# Mutations in a three-helix minibinder against an HPr domain-containing protein

The target is an HPr domain-containing protein from *Lachnospira eligens*.

Target sequence: MKKGGNHMEVAINNIDKVRKFVDIVSRFDCDIDLVSGHTMVDAKSILGIFSLNIMKPMMMIIHDDEDKAQIIRNSLKAFAA

Starting binder sequence: PSEEEIDKKVEMAIDVMEQYPEEADELADILFDAIVKTLGITDEEEIKYLRKVFRNIAKIIKAQAEAEAQQ

The predicted pose of the binder on its target:
């Protein structure tokens, strides 16, 4: 297994997953975004997430250094697509 | 209003719609209107965005309830 970058593909394809995902990402101080197609939203925003098609995997982008990004990815491994 | 205030209202709306999933479309419109009025949201683009969010949520709730009922 290779080390990951500052991004991770996630599946948050129901309301419970969205709630749990936001709970976890909100614990981290850095900016975290979700990308779906050409749209980017704040991963900590319930409004932003539900404006997207949550039935498709999305790319999470972590705006922090590699060490913090690895901690964040590990915290969210249950949502790996 | 702050994003946190809006998110809190959206969470409350989800809780209501999940209790009455067969009425989720109607509840989404009712709760959307109430929230816009309560928070004093007047920007037309923000209103369109929030309405879309509520309708997306209602669609998901109905789909989840339908799937559960067919088991």
């Amino acid at each position: 297994m290779k080390k990951g970058g500052n991004h991770m593909e996630v599946a948050i394809n129901n309301i419970d997953k969205v709630r749990k995902f936001v709970d976890i990402v909100s614990r981290f101080d850095c900016d975290i975004d979700l990308v779906s197609g050409h749209t980017m939203v704040d991963a900590k925003s319930i409004l932003g997430i539900f404006s997207l098609n949550i039935m498709k995997p999305m790319m999470m982008i972590i705006h922090d250094d590699e060490d913090k990004a690895q901690i964040i990815r590990n915290s969210l491994k249950a949502f790996a697509a | 209003p702050s994003e946190e205030e809006i998110d809190k209202k959206v969470e409350m709306a989800i809780d209501v719609m999940e209790q009455y999933p067969e009425e989720a479309d109607e509840l989404a419109d009712i709760l959307f209107d109430a929230i816009v009025k309560t928070l004093g949201i007047t920007d037309e683009e923000e209103i369109k965005y929030l309405r879309k969010v509520f309708r997306n949520i209602a669609k998901i709730i109905k789909a989840q309830a339908e799937a559960e009922a067919q088991q």

Every structure and every outcome described here was computed by a model; none was measured in an experiment.

## 1. D7L/I57Y

This mutant changed D7 in the binder's helix 1 to leucine and I57 in its helix 3 to tyrosine. It was a poorer predicted binder than the starting design, which stayed the best design so far. D7L replaced a negative charge with a greasy side chain, while I57Y replaced a compact aliphatic one with a larger aromatic carrying a hydroxyl. Neither the old nor the new complex was placed with confidence, so no contact can explain the drop, and the two mutations can't be separated.

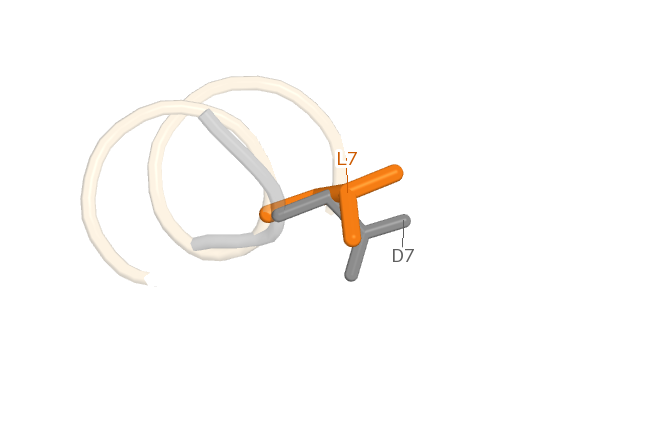
D7L in close-up, with the old side chain in gray and the new one in orange; target residues would be blue, but none is close enough to be drawn. Only one of the repeated predictions is pictured each time, with dashes for its possible hydrogen bonds; the text counts only contacts that most of the models share.

## 2. I14F/Y49K

Here I14 in helix 1 became phenylalanine and Y49 in helix 3 became lysine. The pair was expected to hurt binding, and the starting design was kept. I14F added aromatic bulk. Y49K gave up an aromatic ring for a flexible, positively charged chain. The binder's position on the target was still uncertain before and after, so the contacts say nothing about which mutation did the damage.

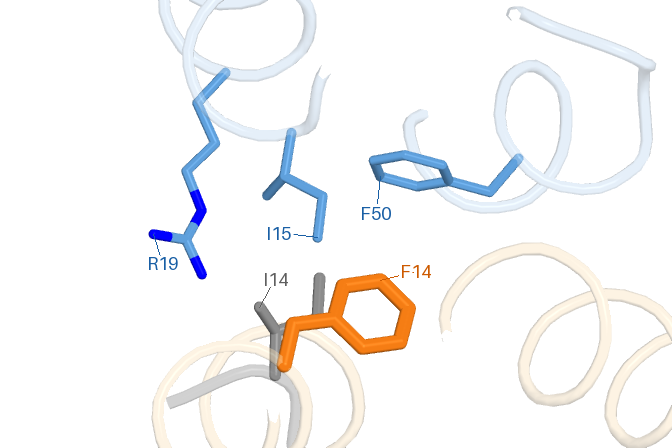
I14F in close-up, with the target's I15, R19 and F50.

## 3. V10Y

V10, in helix 1, was changed to tyrosine on its own. The mutation was predicted to destabilize the complex, and the best design so far did not change. Valine is small and purely hydrophobic; tyrosine is much larger and has a polar hydroxyl. Since only one residue changed, the loss belongs to this mutation. Size may be the reason, but with no reliable pose on either side that is only a guess.

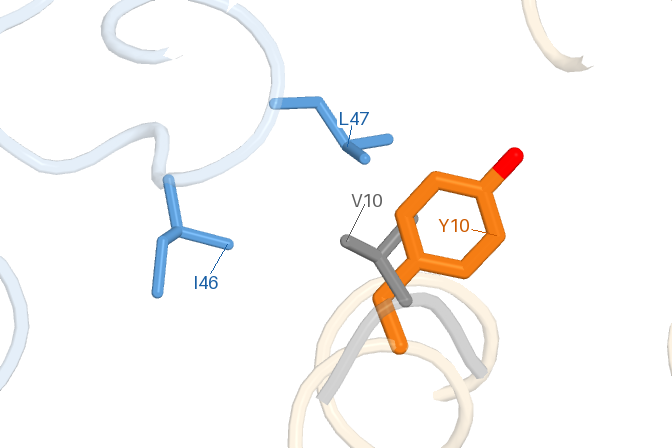
V10Y in close-up, with the target's I46 and L47.

## 4. E11D/L50A

This mutant shortened E11 in helix 1 to aspartate and cut L50 in helix 3 back to alanine. The modelled interaction got weaker, so the starting design remained the best. E11D kept the negative charge on a shorter side chain, while L50A removed most of a hydrophobic one. Once again the complex had no trustworthy placement, which leaves both the cause and the share of each mutation open.

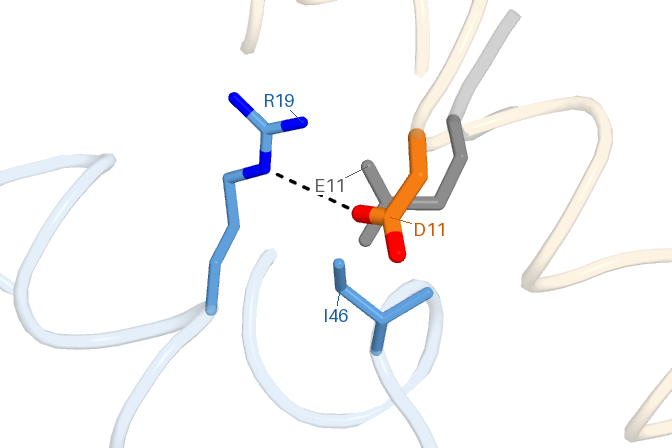
E11D in close-up, with the target's R19 and I46.

## 5. E18Q/Y49M

E18 in helix 1 became glutamine, and Y49 in helix 3 became methionine. Together they were predicted to stabilize the complex, and this mutant became the best design so far. Neither original residue had a contact that could be trusted. In the new model, Q18 formed a hydrogen bond to the target's R19, and M49 rested against the target's S51. A neutral amide can hydrogen-bond to arginine, and methionine offers a flexible hydrophobic surface, so either change could plausibly have helped. The pair was not split.

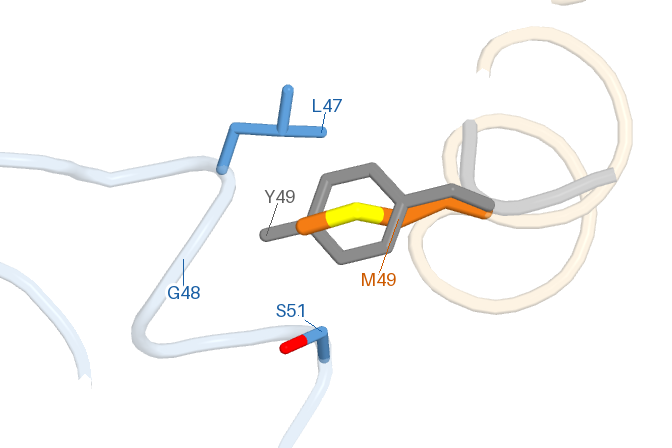
Y49M in close-up, with the target's L47, G48 and S51.

## 6. V53A/I60L

Both mutations were in helix 3: V53 to alanine and I60 to leucine. The mutant was a far better predicted binder and became the best design so far. V53 had touched the target's L47, F50 and S51, whereas A53 kept only F50. L60 held the same three neighbors as I60: the target's I15, F50 and I54.

The gains appeared elsewhere. V10 now met I46, L50 met L47, and K52 met S51, although Q18 lost its hydrogen bond to R19 and M49 its contact with S51. One inference is that the smaller A53 let the helices settle closer to the target. The pair was tested only together, so the credit stays shared.

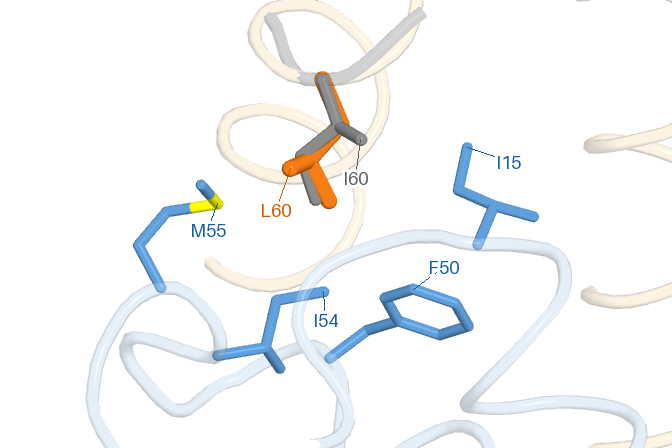
I60L in close-up, with the target's I15, F50, I54 and M55.

## 7. L60W

L60, the helix 3 leucine from the previous mutant, was changed to tryptophan. This was expected to hurt, and L60 was kept. W60 still covered the target's I15, F50 and I54, and it also reached N53 and M55. More contact therefore did not mean a better predicted complex. Tryptophan is much bulkier than leucine, and fitting it in may have cost more than the extra surface returned.

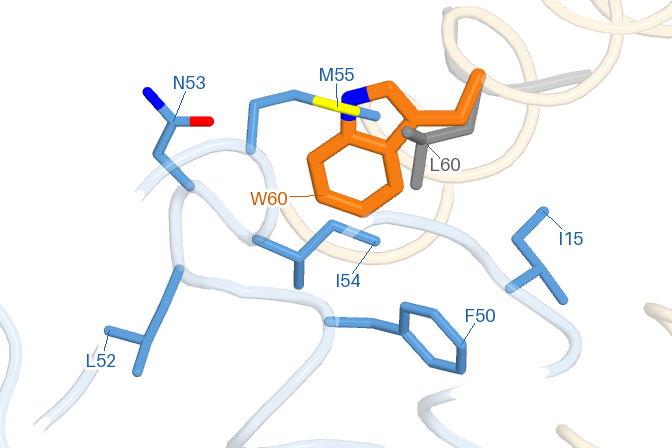
L60W in close-up, with the target's I15, F50, L52, N53, I54 and M55.

## 8. D7E/K52V

D7 in helix 1 was lengthened to glutamate, and K52 in helix 3 became valine. The complex was predicted to be strongly destabilized, so the best design so far stood. D7 had touched the target's S45 and I46, and its side chain had hydrogen-bonded to the backbone of I46 and L47. E7 kept all of that and added a hydrogen bond to S45. V52 still touched S51, as K52 had, but without the positive charge.

Elsewhere, E11 lost its contact with I46, while I14 and Q18 both gained contacts with R19. These changes do not account for so large a drop.

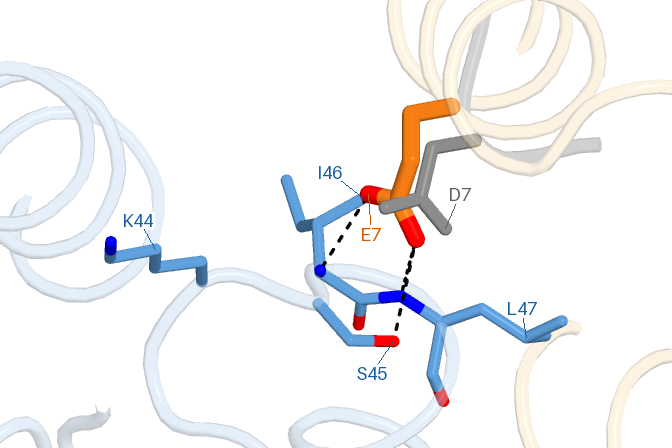
D7E in close-up, with the target's K44, S45, I46 and L47.

## 9. V10Y

The same valine-to-tyrosine change in helix 1 was now made in the improved background. The modelled interaction became much weaker, and V10 was retained. This time there was a contact to compare: V10 had sat against the target's I46, and Y10 had no confidently placed contact at all. The likely reason is that tyrosine was too large for the space valine had filled beside I46. That also fits the earlier loss with the same mutation.

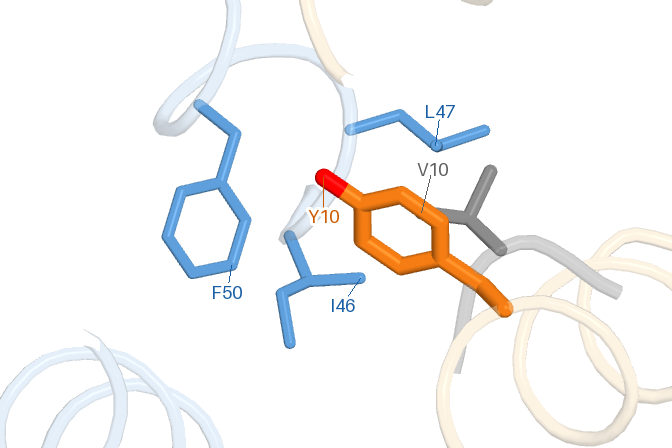
V10Y in close-up, with the target's I46, L47 and F50.

## 10. D15W

D15 in helix 1 was replaced by tryptophan. It was a much poorer predicted binder, and D15 stayed. The aspartate had formed a salt bridge with the target's R19; W15 made only slight contact with that arginine. New contacts from E3 to S45 and from I14 to I15 did not make up for it. The probable cause is the lost charge pairing, since tryptophan has no negative charge to offer R19.

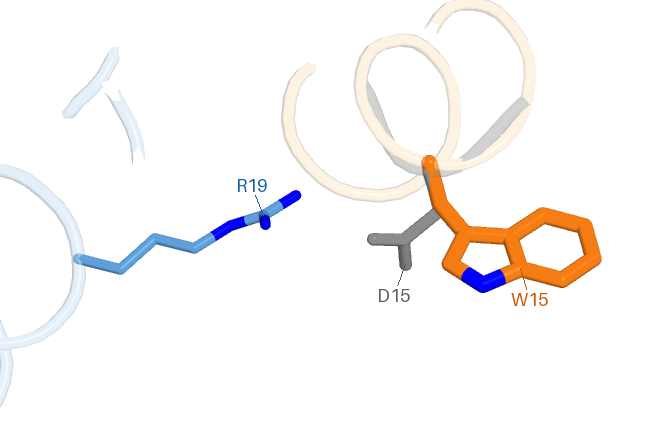
D15W in close-up, with the target's R19.

## 11. E11D/K52R

E11 in helix 1 became aspartate, and K52 in helix 3 became arginine. The mutant was predicted to bind about as well as the best design so far, which was not replaced. E11 had paired with the target's R19 and touched I46. D11 kept the salt bridge and gained a hydrogen bond from its own backbone to R19, but no longer touched I46. R52 stayed against S51, just as K52 had. Both mutations preserved charge, which may be why so little changed.

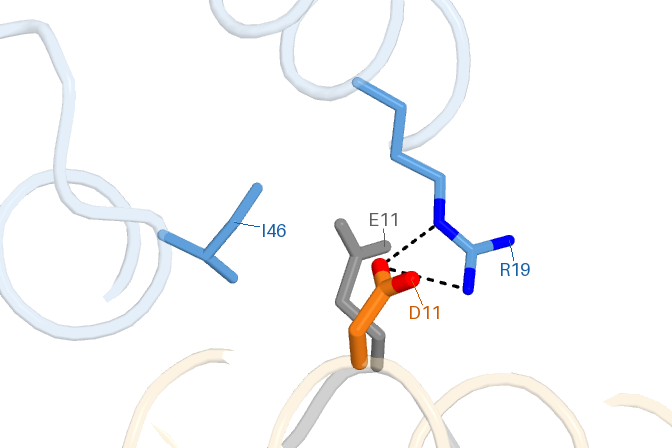
E11D in close-up, with the target's R19 and I46.

## 12. I14L/Q18N

Two helix 1 residues changed here: I14 to leucine and Q18 to asparagine. The pair was predicted to weaken the complex, so both original residues were kept. I14 had touched the target's F50, and L14 touched I15 and R19 as well. Q18 had only grazed I15 and R19, and the shorter N18 did the same.

Nearby, E3 gained contact with S45, while D7 gained a hydrogen bond to S45 but lost the one to the backbone of I46. That last loss may have contributed, though the contacts give no clear verdict on either mutation.

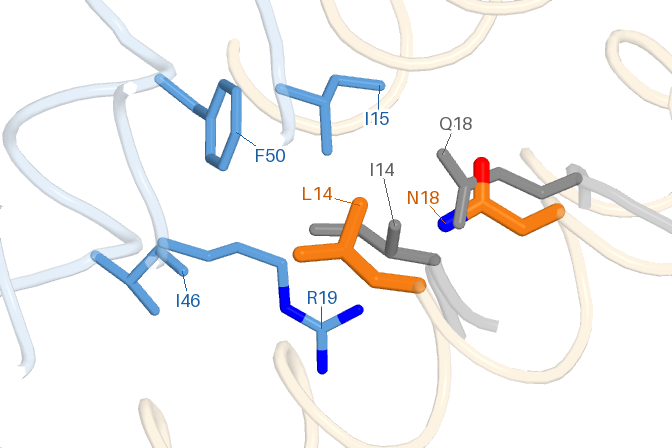
I14L and Q18N in close-up, with the target's I15, R19, I46 and F50.

## 13. L60M

L60 in helix 3 was changed to methionine. The complex was predicted to be much less stable, and leucine was kept. M60 touched the same target residues as L60, namely I15, F50 and I54, and M49 even regained its contact with S51. The contact pattern therefore does not explain the size of the loss. What it does show is that meeting the right neighbors was not enough at this position.

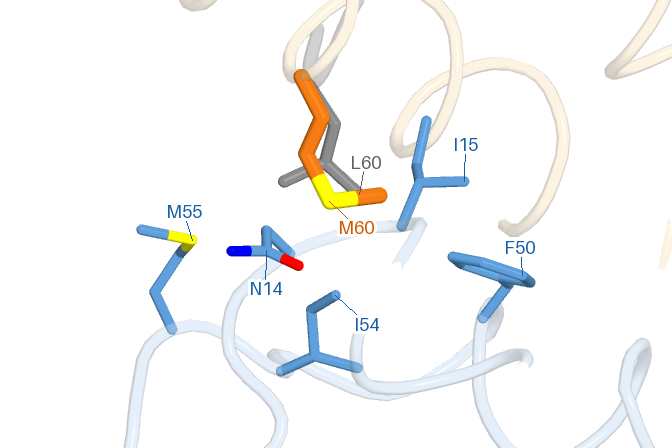
L60M in close-up, with the target's N14, I15, F50, I54 and M55.

## 14. L50G

L50 in helix 3 was reduced to glycine, removing its side chain. This was expected to help, and the mutant became the best design so far. L50 had rested on the target's L47, which G50 only grazed. In exchange, two helix 1 residues, I6 and V10, now met L47, and E3 met S45.

There were losses too: D7 gave up its contact with S45 and its hydrogen bond to the backbone of L47, and I14 its contact with F50. A reasonable inference is that removing the leucine made room for helix 1 to share L47.

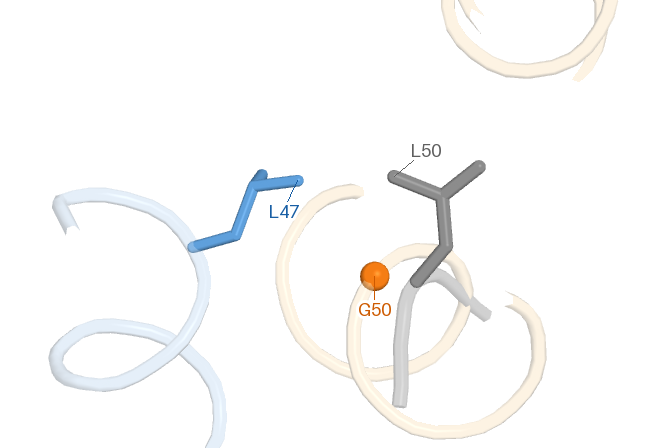
L50G in close-up, with the target's L47.

## 15. L60I

L60 in helix 3 was turned back to isoleucine, the residue found there in the starting design. The prediction was essentially unchanged, so the best design so far kept its leucine. I60 touched the target's I15, F50 and I54, as L60 had, and added M55. Leucine and isoleucine are equally hydrophobic in practice and the same size, which probably explains why they were interchangeable here.

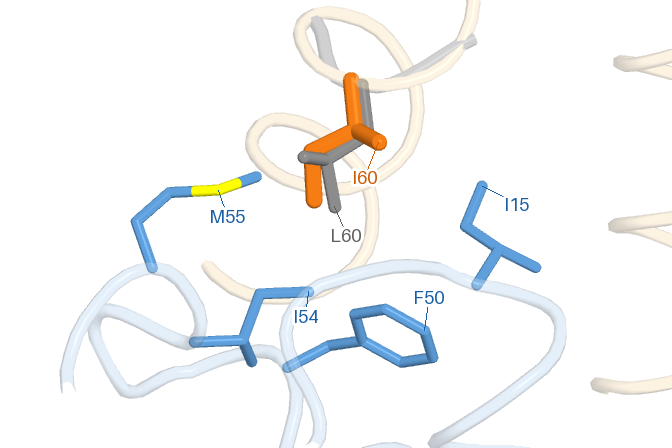
L60I in close-up, with the target's I15, F50, I54 and M55.

## 16. E3S/D15E

Two acidic residues in helix 1 changed: E3 to serine and D15 to glutamate. The mutant was a far poorer predicted binder and was not carried forward. E3 had touched and hydrogen-bonded to the target's S45, despite lying near the like-charged D42. S3 had no lasting contact with the target.

D15 had formed a salt bridge with R19, but E15 scarcely reached it, even though it carried the same charge. V10 also lost I46. Losing these polar links probably hurt, but the two mutations can't be ranked against each other.

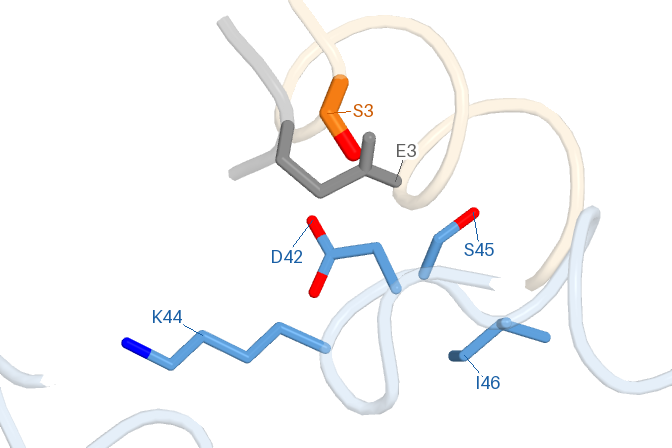
E3S in close-up, with the target's D42, K44, S45 and I46.

## 17. G50A

G50 in helix 3 was changed to alanine. No real difference was predicted, and glycine stayed in the best design so far. G50 had only brushed the target's L47, while A50 made proper contact with it. The added methyl group is small, which may be why it neither helped nor hurt.

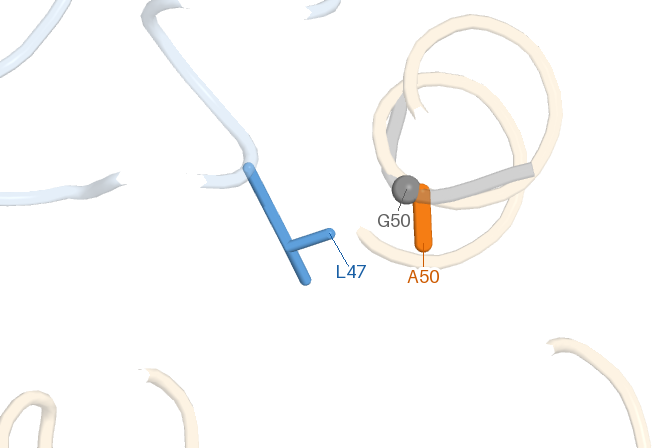
G50A in close-up, with the target's L47.

## The best design overall

The L50G mutant finished as the best design. Relative to the start it carries E18Q, Y49M, L50G, V53A and I60L, and it is a far better predicted binder.

Final binder sequence: PSEEEIDKKVEMAIDVMQQYPEEADELADILFDAIVKTLGITDEEEIKMGRKAFRNIAKLIKAQAEAEAQQ

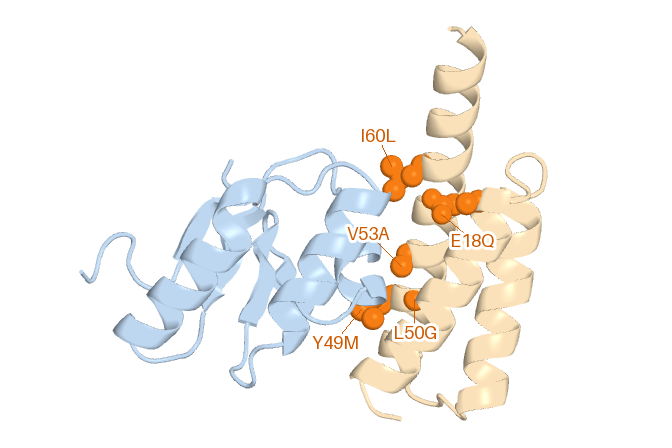
The whole final complex, with the target in pale blue, the binder in pale orange, and the side chains that differ from the start as orange spheres.

## What this target wants from a binder

The predictions favor a negative charge facing the target's R19. D15 and E11 both pair with it, and Q18 adds a hydrogen bond. D15 looks the more demanding: tryptophan there was predicted to be very harmful, and glutamate lost the salt bridge, though it was tested only alongside E3S. E11 seems to tolerate aspartate, judging from a neutral result shared with K52R.

Around the target's S45 and I46, the model favors acidic side chains at positions 3 and 7 of the binder. E3 hydrogen-bonds to S45, and D7 to the backbone of I46. Changes at both positions came with predicted losses, but always in pairs, so their individual weight is uncertain.

The target's I46 and L47 want compact hydrophobic contact from helix 1. V10 is the clearest case, because tyrosine was predicted to hurt in two backgrounds. Opposite L47, position 50 should stay small: glycine improved on leucine, and alanine matched glycine. A53 also fits this small-residue pattern, but it was never tested apart from I60L.

At the far end of helix 3, position 60 sits against the target's I15, F50 and I54 and favors a branched aliphatic residue. Leucine and isoleucine were equivalent in the final background, while tryptophan and methionine were predicted to be worse. Nearby, N56 hydrogen-bonds to the backbone of F50, and I57 and I61 add hydrophobic contact; N56 and I61 were never varied.

The things to avoid, then, are large aromatics at positions 10 and 60, loss of the negative charge at position 15, and a bulky side chain at position 50. Counting contacts is also a poor guide: W60 gained neighbors and M60 kept them all, yet both were predicted to be worse than leucine.